# A nanobody against a Terriglobus regulator

The target is a putative transcriptional regulator from Terriglobus, or possibly one domain of it. Its binding site is mostly helical, pairing an acidic and hydrophobic stretch near the N-terminus with a lysine-bearing stretch near the C-terminus.

Target sequence: MSKKKDKPEKPAATTIAEDAAAMHAISRALADPRRVEVLRMIACSESTSCMDLRTAMTMNPATLSHHMKQLETAGLIETRRDGKLVRATLRKKTWKSYLAHLKSFAA

Starting nanobody: QVQLVESGGGLVQAGGSLKVSCAASGRTSNINLMAWFRQAPGKEREFVSGILRSGRALYADSVKGRFTISRDNTKNTVSLQMDSLKPEDTAVYYCAAGYGPFLSSLREEFMDYWGQGTQVTVSS

Computed backbone of the complex, before any changes:
């Protein structure tokens, strides 16, 4: 079985299924327009606090916390505590890998 | 915020064996991808082997059957056992790690963190 040194030649059936499930999980997280808006605001800045998001979106804390958790579980953002604030940043390489995966459908 | 430290490199005779290891420290809880790349003098860095948190592993064709990757999710380490070594395996071996969820993300452009590398030299 030969192929280019730095890429697998062809994914096994299990590999295809595993990547499809991961892709579906991200797609499901993006299926809520309010959650996409939260993601957009996080992506527009280097780091965004929950307070800034609540103010900008007029969103109660419990609803925002739910959306943040869904994005974090899907691997799209990283959160951390900064004093009394929870801050979020986009995981850019995860985002880029999701887009590359989708692009491969039409390549 | 994640630091990768390789160890275990050195000089070995052709046909011999060597094990390289990589320890990840810092905020490692969401690291899914761990991989080894290598760069020989005058060549581009190339994929050698990678492994997901699930234990799924991939190998470059040039090392299949000779190299075995393993991962300890509790210690946040990845190891590469290299058997039947050839002079063409001589390179700096780099540990890399990433957050990406896909097996197809075991590629240089999707790695979030890189180690400093460890030299492996195979003499004839």
């Amino acid at each position: 079985m030969s192929k280019k040194k730095d890429k697998p030649e062809k994914p096994a059936a299990t590999t295809i299924a595993e990547d499809a499930a991961a892709m579906h999980a991200i797609s499901r997280a993006l299926a809520d327009p309010r959650r996409v808006e939260v993601l957009r605001m996080i992506a527009c800045s280097e780091s965004t606090s929950c307070m800034d998001l609540r103010t900008a979106m007029t969103m109660n804390p419990a609803t925002l916390s739910h959306h943040m958790k869904q994005l974090e579980t899907a691997g799209l953002i990283e959160t951390r505590r900064d004093g009394k604030l929870v801050r979020a940043t986009l995981r850019k390489k995860t985002w880029k890998s999701y887009l590359a995966h989708l692009k491969s459908f039409a390549a | 915020q994640v630091q990768l430290v390789e160890s275990g490199g050195g000089l070995v005779q052709a046909g011999g064996s060597l094990k390289v290891s990589c320890a990840a420290s810092g905020r490692t809880s969401n690291i899914n991808l761990m991989a080894w790349f290598r760069q020989a003098p005058g060549k581009e860095r190339e994929f050698v082997s990678g492994i997901l948190r699930s234990g799924r592993a991939l190998y470059a064709d040039s090392v299949k059957g000779r190299f075995t990757i393993s991962r300890d999710n509790t210690k946040n380490t990845v190891s590469l056992q290299m058997d039947s070594l050839k002079p063409e395996d001589t390179a700096v071996y780099y540990c890399a790690a990433g957050y990406g969820p896909f097996l197809s993300s075991l590629r240089e452009e999707f790695m979030d963190y890189w180690g400093q590398g460890t030299q492996v030299t195979v003499s004839s």

Residues are numbered sequentially along each chain, and all mutations are in the binder. Every structure and binding outcome here comes from prediction, with nothing measured. Each design is built on the running best and compared with it.

## The CDR loops and the helical face

Do threonine in place of Leu33, lysine in place of Leu58 and threonine in place of Gly100 leave affinity intact? No, predicted affinity drops. Neither leucine holds a steady contact beforehand, and Gly100 only grazes the target's Thr94. The mutant has no reliable pose, so the cause is unclear.

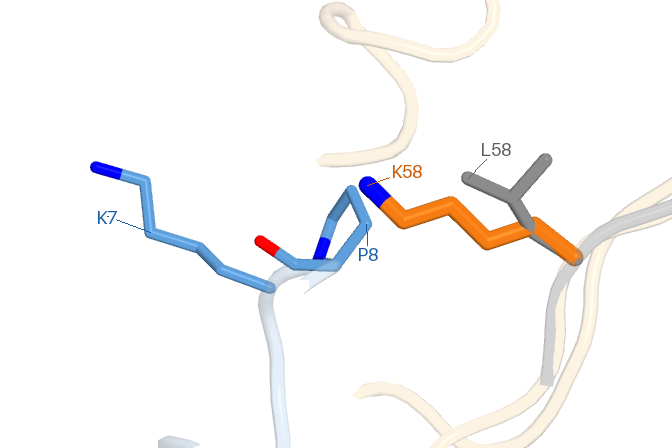
Lysine in place of Leu58, overlaid on the earlier pose near the target's Lys7 and Pro8, with the old side chain gray, the new orange and target residues blue. The close-ups each come from a single predicted structure, whose polar contacts are dashed; the discussion ignores those that don't recur across predictions.

Consider methionine in place of Tyr99, lysine in place of Gly100 and histidine in place of Phe102. Do they raise, lower or preserve binding? They sharply lower predicted binding, leaving no dependable pose. Tyr99 normally rests on the target's Arg91, while Phe102 nestles among the target's Asp19, Ala22, Met23, Ile26, Ser97, Tyr98 and His101. Polar histidine may suit that partly hydrophobic pocket poorly, though any of the mutations could be responsible.

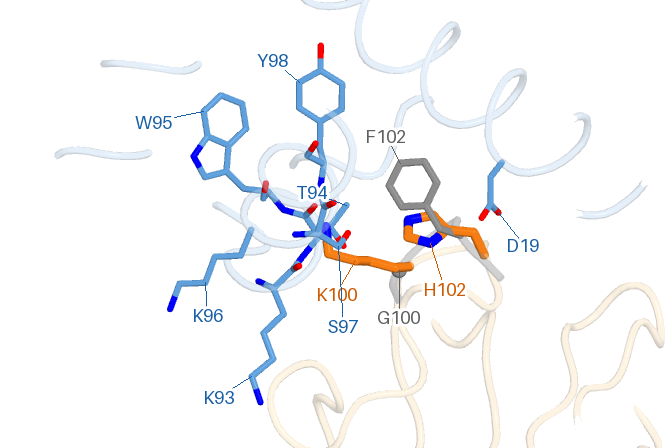
Histidine in place of Phe102 and lysine in place of Gly100, overlaid on the earlier pose by the target's Asp19 and Lys93 through Tyr98.

Do serine in place of Asn30, histidine in place of Leu52 and lysine in place of Leu58 strengthen or weaken the complex? They strengthen the modelled complex, and this becomes the running best. His52 packs against and hydrogen-bonds to the target's Glu18, which Leu52 did not steadily reach. Ser30 mostly lets go of the target's Arg91, and Lys58 finds no steady partner. Elsewhere, Gly100 gains a backbone hydrogen bond to the target's Thr94, and Phe110 reaches the target's Ala100. His52 plausibly helps, but is not tested alone.

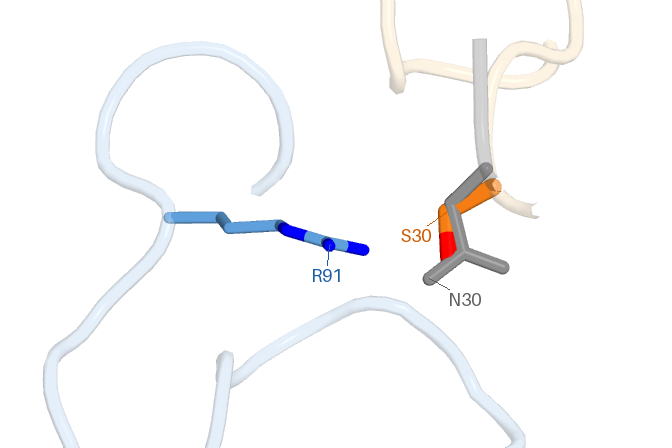
Serine in place of Asn30, beside the target's Arg91.

Does phenylalanine in place of Pro101 leave affinity intact? No, predicted affinity falls steeply, and the binder cannot be placed with confidence. Proline sits against the target's Ala22 and restricts the CDR3 backbone. A large aromatic side chain may crowd that spot and alter the loop's shape.

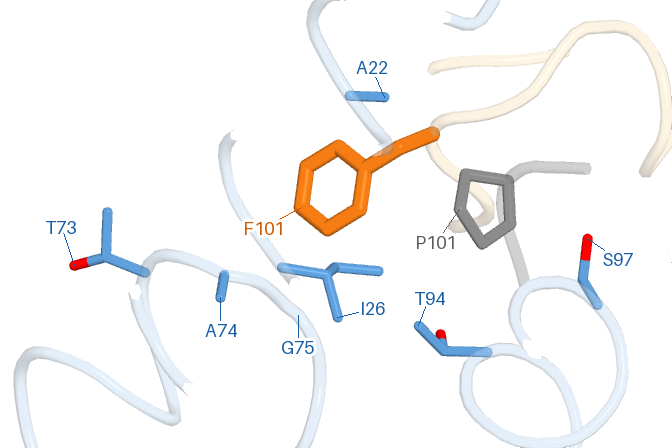
Phenylalanine in place of Pro101, near the target's Ala22, Ile26 and Thr94.

## Around the target's Glu18 and Asp19

Consider serine in place of Arg56. Does it raise, lower or preserve binding? It raises predicted binding and joins the running best. The CDR2 arginine's salt bridge to the target's Glu18 gives way to a hydrogen bond, with packing retained. A short hydroxyl side chain may fit beside this carboxylate more easily than a long, flexible one, even without the charge.

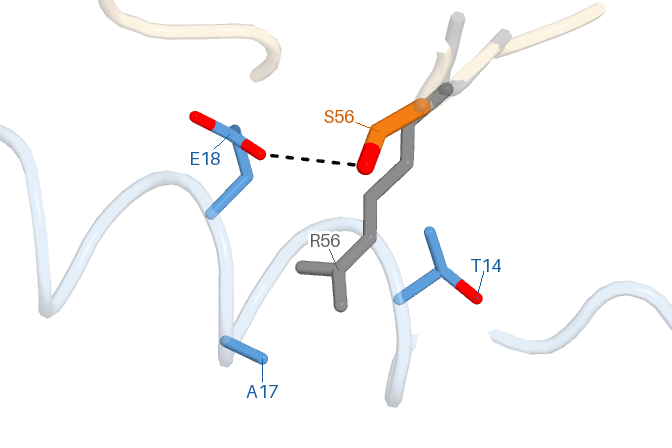
Serine in place of Arg56, near the target's Thr14, Ala17 and Glu18.

Do phenylalanine in place of His52, aspartate in place of Ser56 and tyrosine in place of Ser104 strengthen or weaken the complex? They greatly weaken it in the prediction, and no trustworthy pose emerges. All three original residues hydrogen-bond to the target's Glu18 or Asp19. Phenylalanine cannot do so, aspartate brings a like charge and tyrosine adds bulk, so each is suspect.

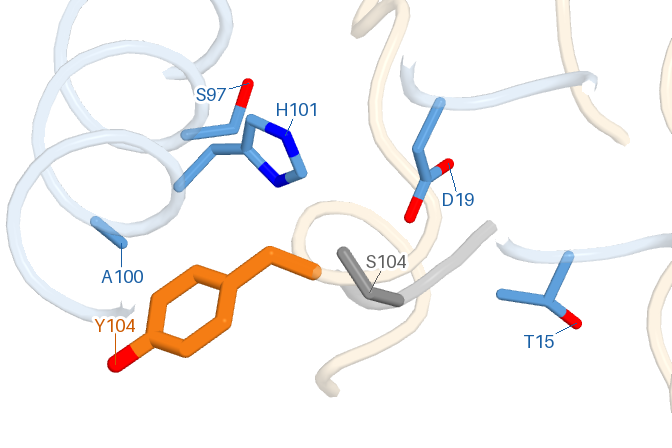
Tyrosine in place of Ser104, overlaid on the earlier pose near the target's Thr15, Asp19 and His101.

Do asparagine in place of His52, tryptophan in place of Phe102 and glycine in place of Ser105 leave affinity intact? No, computed affinity drops a long way, with the pose uncertain. Tryptophan may overfill the Phe102 pocket, or asparagine may miss the target's Glu18. Ser105 only brushes the target's Ser97, but glycine there could loosen the loop.

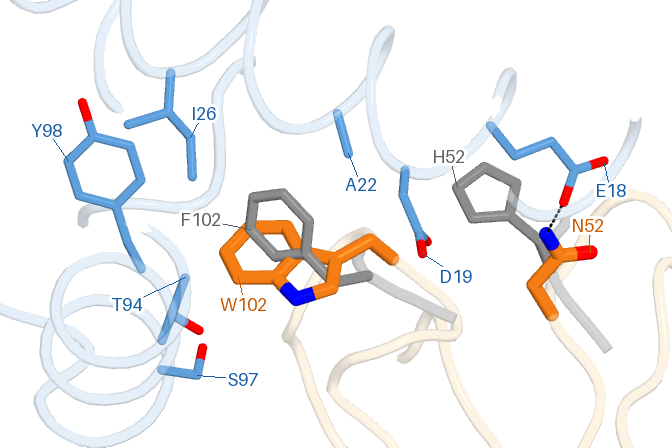
Tryptophan in place of Phe102 and asparagine in place of His52, near the target's Glu18, Asp19, Ile26 and Tyr98.

## CDR3 between the target's helices

Consider glutamine in place of Ser105. Does it raise, lower or preserve binding? It lowers predicted binding substantially, and the pose becomes unreliable. The serine's faint contact with the target's Ser97 does not explain so large a loss.

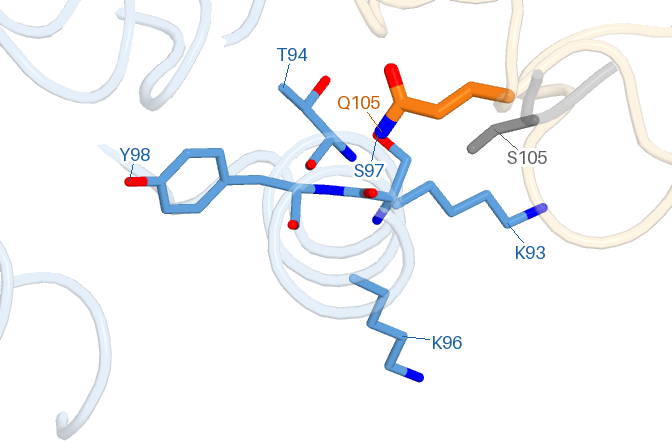
Glutamine in place of Ser105, overlaid on the earlier pose near the target's Lys96, Ser97 and Tyr98.

Do leucine in place of Ile31, threonine in place of Leu33 and glutamine in place of Ser105 strengthen or weaken the complex? They are predicted to strengthen it, and all three enter the running best. Gln105 now lies against the target's Ala100 and His101, beyond the serine's reach. Neither CDR1 position has a steady target contact before or after. Since glutamine alone fares badly, the CDR1 mutations may help indirectly, perhaps by changing how the loops sit.

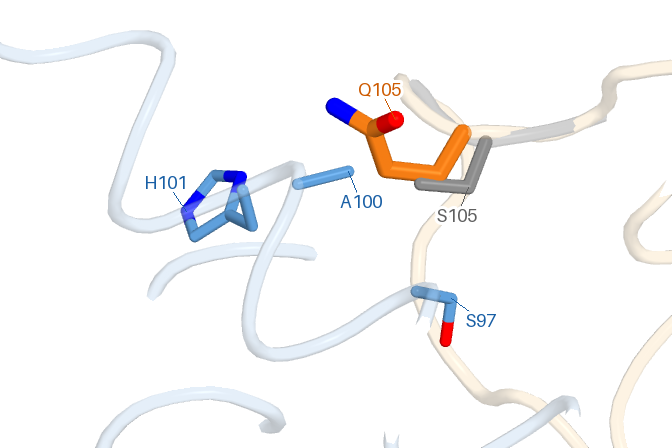
Glutamine in place of Ser105, beside the target's Ser97, Ala100 and His101.

Does glutamate in place of Ser104 leave affinity intact? No, expected affinity is much lower. Serine hydrogen-bonds to the target's Asp19 and His101, whereas glutamate sets a negative charge beside Asp19. Repulsion probably drives the accompanying shift in pose. His52 and Ser54 lose their hydrogen bonds to the target's Glu18, and new contacts with the target's Glu72 and Thr73, among others, do not compensate.

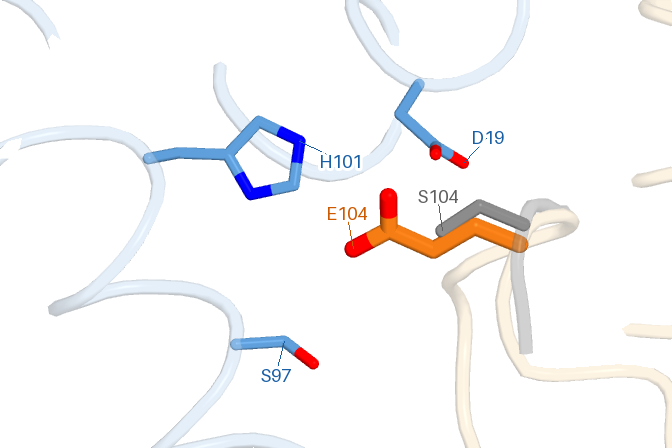
Glutamate in place of Ser104 near the target's Asp19, Ser97 and His101, with the old binder overlaid on the new pose.

Consider lysine in place of Arg107. Does it raise, lower or preserve binding? It roughly preserves predicted binding, and the running best stands. Arginine only skims the target's Ala100, and lysine has no steady contact, while Gln105 picks up the target's Ser97. This looks like a peripheral position that accepts either positive side chain.

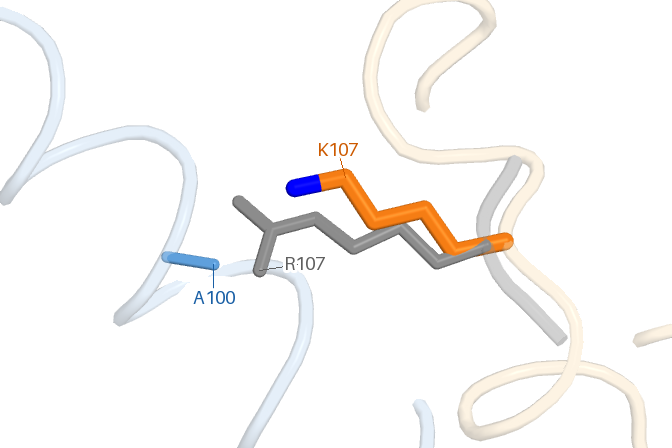
Lysine in place of Arg107, near the target's Ala100.

Do leucine in place of His52, alanine in place of Lys58 and serine in place of Gln105 strengthen or weaken the complex? They weaken the modelled complex considerably. Leu52 still touches the target's Glu18 but cannot hydrogen-bond to it, Ala58 loses a light contact with the target's Thr15, and Ser105 gives up the packing on the target's Ala100 and His101. The hydrogen bonds from Gly100 to the target's Thr94 and from Ser104 to the target's His101 also go, so the damage may be cumulative.

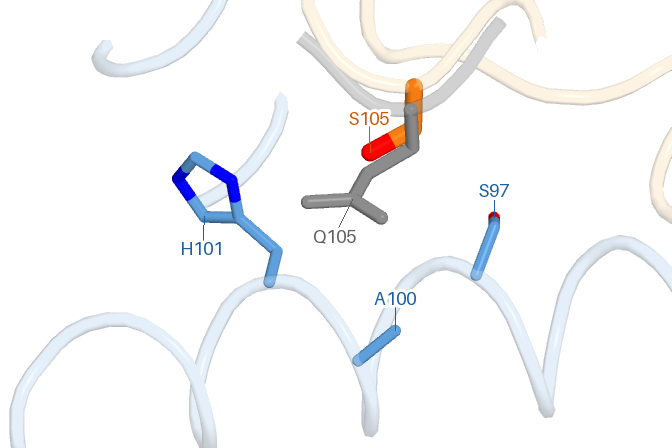
Serine in place of Gln105, beside the target's Ser97, Ala100 and His101.

Does asparagine in place of Ser104 leave affinity intact? Yes, predicted affinity is about the same, and the running best keeps serine. Asparagine retains both backbone and side-chain hydrogen bonds to the target's Asp19 but loses the one to the target's His101. A compact, neutral donor facing Asp19 seems to be what counts.

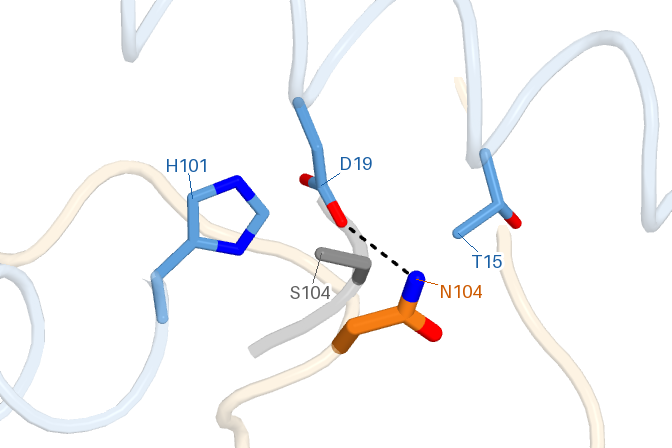
Asparagine in place of Ser104, near the target's Thr15, Asp19 and His101.

## CDR2 and the flanks of Phe102

Consider glycine in place of Ser54, leucine in place of Phe110 and phenylalanine in place of Asp112. Do they raise, lower or preserve binding? They lower computed binding markedly, with no credible pose. Glycine removes a hydroxyl at the target's Glu18, leucine shrinks the side chain covering the target's Lys96, Ser97 and Ala100, and phenylalanine removes a negative charge beside the target's Lys93. Their separate effects are unknown.

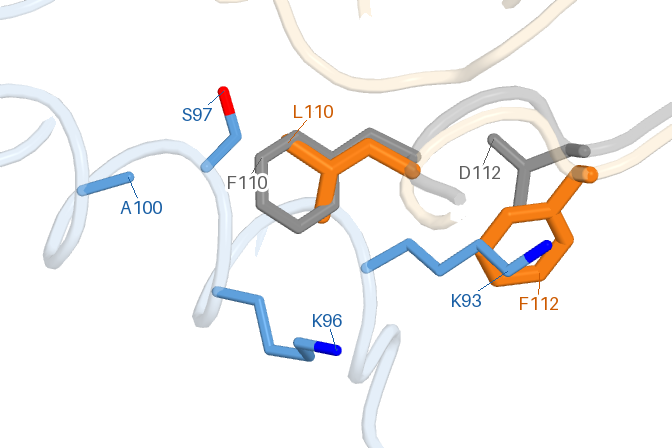
Leucine in place of Phe110 and phenylalanine in place of Asp112, near the target's Lys93, Lys96, Ser97 and Ala100.

Do asparagine in place of Gly100, threonine in place of Gln105 and leucine in place of Arg107 strengthen or weaken the complex? They are expected to weaken it greatly. Asn100 bonds to and packs against the target's Ser97, replacing glycine's backbone bond to the target's Thr94. The shorter Thr105 only grazes the target, and Leu107 has no steady contact. The new bond apparently cannot offset the losses.

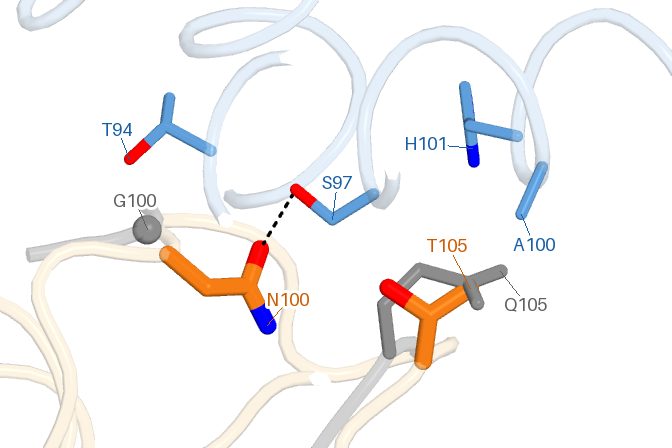
Asparagine in place of Gly100 and threonine in place of Gln105, near the target's Thr94, Ser97, Ala100 and His101.

Does methionine in place of Lys58 leave affinity intact? No, predicted affinity drops sharply. The pose shifts, and Asp112 leaves the target's Lys93. Lysine's slight contact with the target's Thr15 hardly explains this, though its positive charge may favor the acidic surface from a distance.

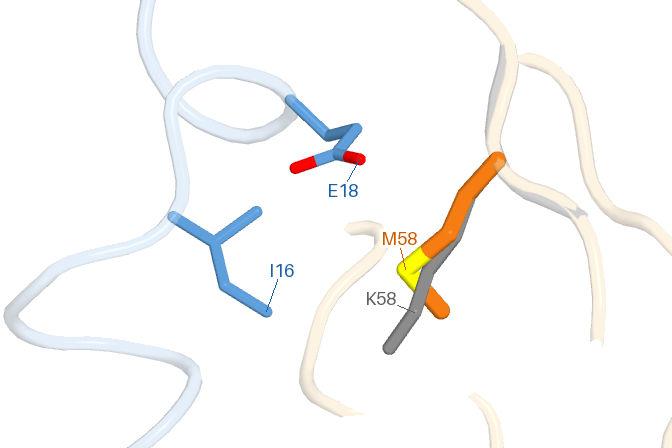
Methionine in place of Lys58 near the target's Ile16 and Glu18, with the old binder overlaid on the new pose.

Consider histidine in place of Pro101, leucine in place of Phe110 and glutamine in place of Met111. Do they raise, lower or preserve binding? They lower predicted binding heavily. The new histidine still meets the target's Ala22, and Gln111 keeps the backbone bond to the target's Lys93. However, Leu110 no longer reaches the target's Ala100, and Gly100 loses its bond to the target's Thr94, perhaps because the neighboring proline had shaped that turn.

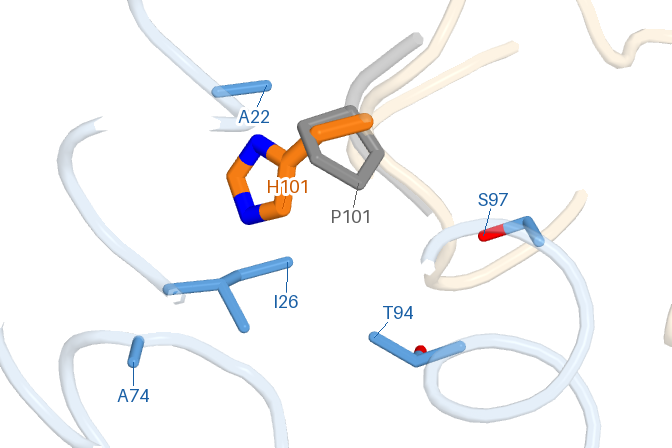
Histidine in place of Pro101, near the target's Ala22, Ile26 and Thr94.

## What this target wants

The best design overall carries Ser30, Leu31, Thr33, His52, Ser56, Lys58 and Gln105. It is predicted to bind far better than the start, with a confidently modelled interface.

Final nanobody: QVQLVESGGGLVQAGGSLKVSCAASGRTSSLNTMAWFRQAPGKEREFVSGIHRSGSAKYADSVKGRFTISRDNTKNTVSLQMDSLKPEDTAVYYCAAGYGPFLSQLREEFMDYWGQGTQVTVSS

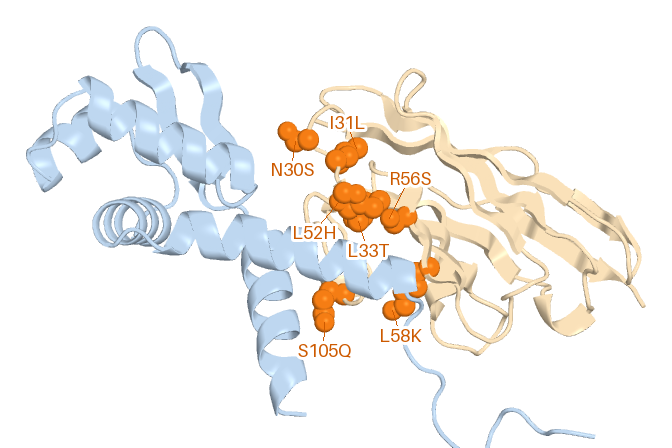
The final complex, with the target pale blue, the binder pale orange and side chains that differ from the start as orange spheres.

The predictions favor a CDR3 that sets Phe102 between the target's helices, preceded by small Gly100 and rigid Pro101, with aromatic Phe110 covering the target's Lys96, Ser97 and Ala100. Every design altering these positions fares worse, although only Pro101 is tested alone.

On the acidic side, they favor hydrogen-bond donors: His52, Ser54 and Ser56 around the target's Glu18, and serine or asparagine at binder position 104 facing the target's Asp19. Lysine is preferred to methionine at binder position 58 despite little direct contact, and Gln105 is favored only in the design that also has Leu31 and Thr33.

The predictions argue against negative charge beside the target's carboxylates, bulky replacements for the binder's Pro101, and assuming that a residue with few contacts is free to change.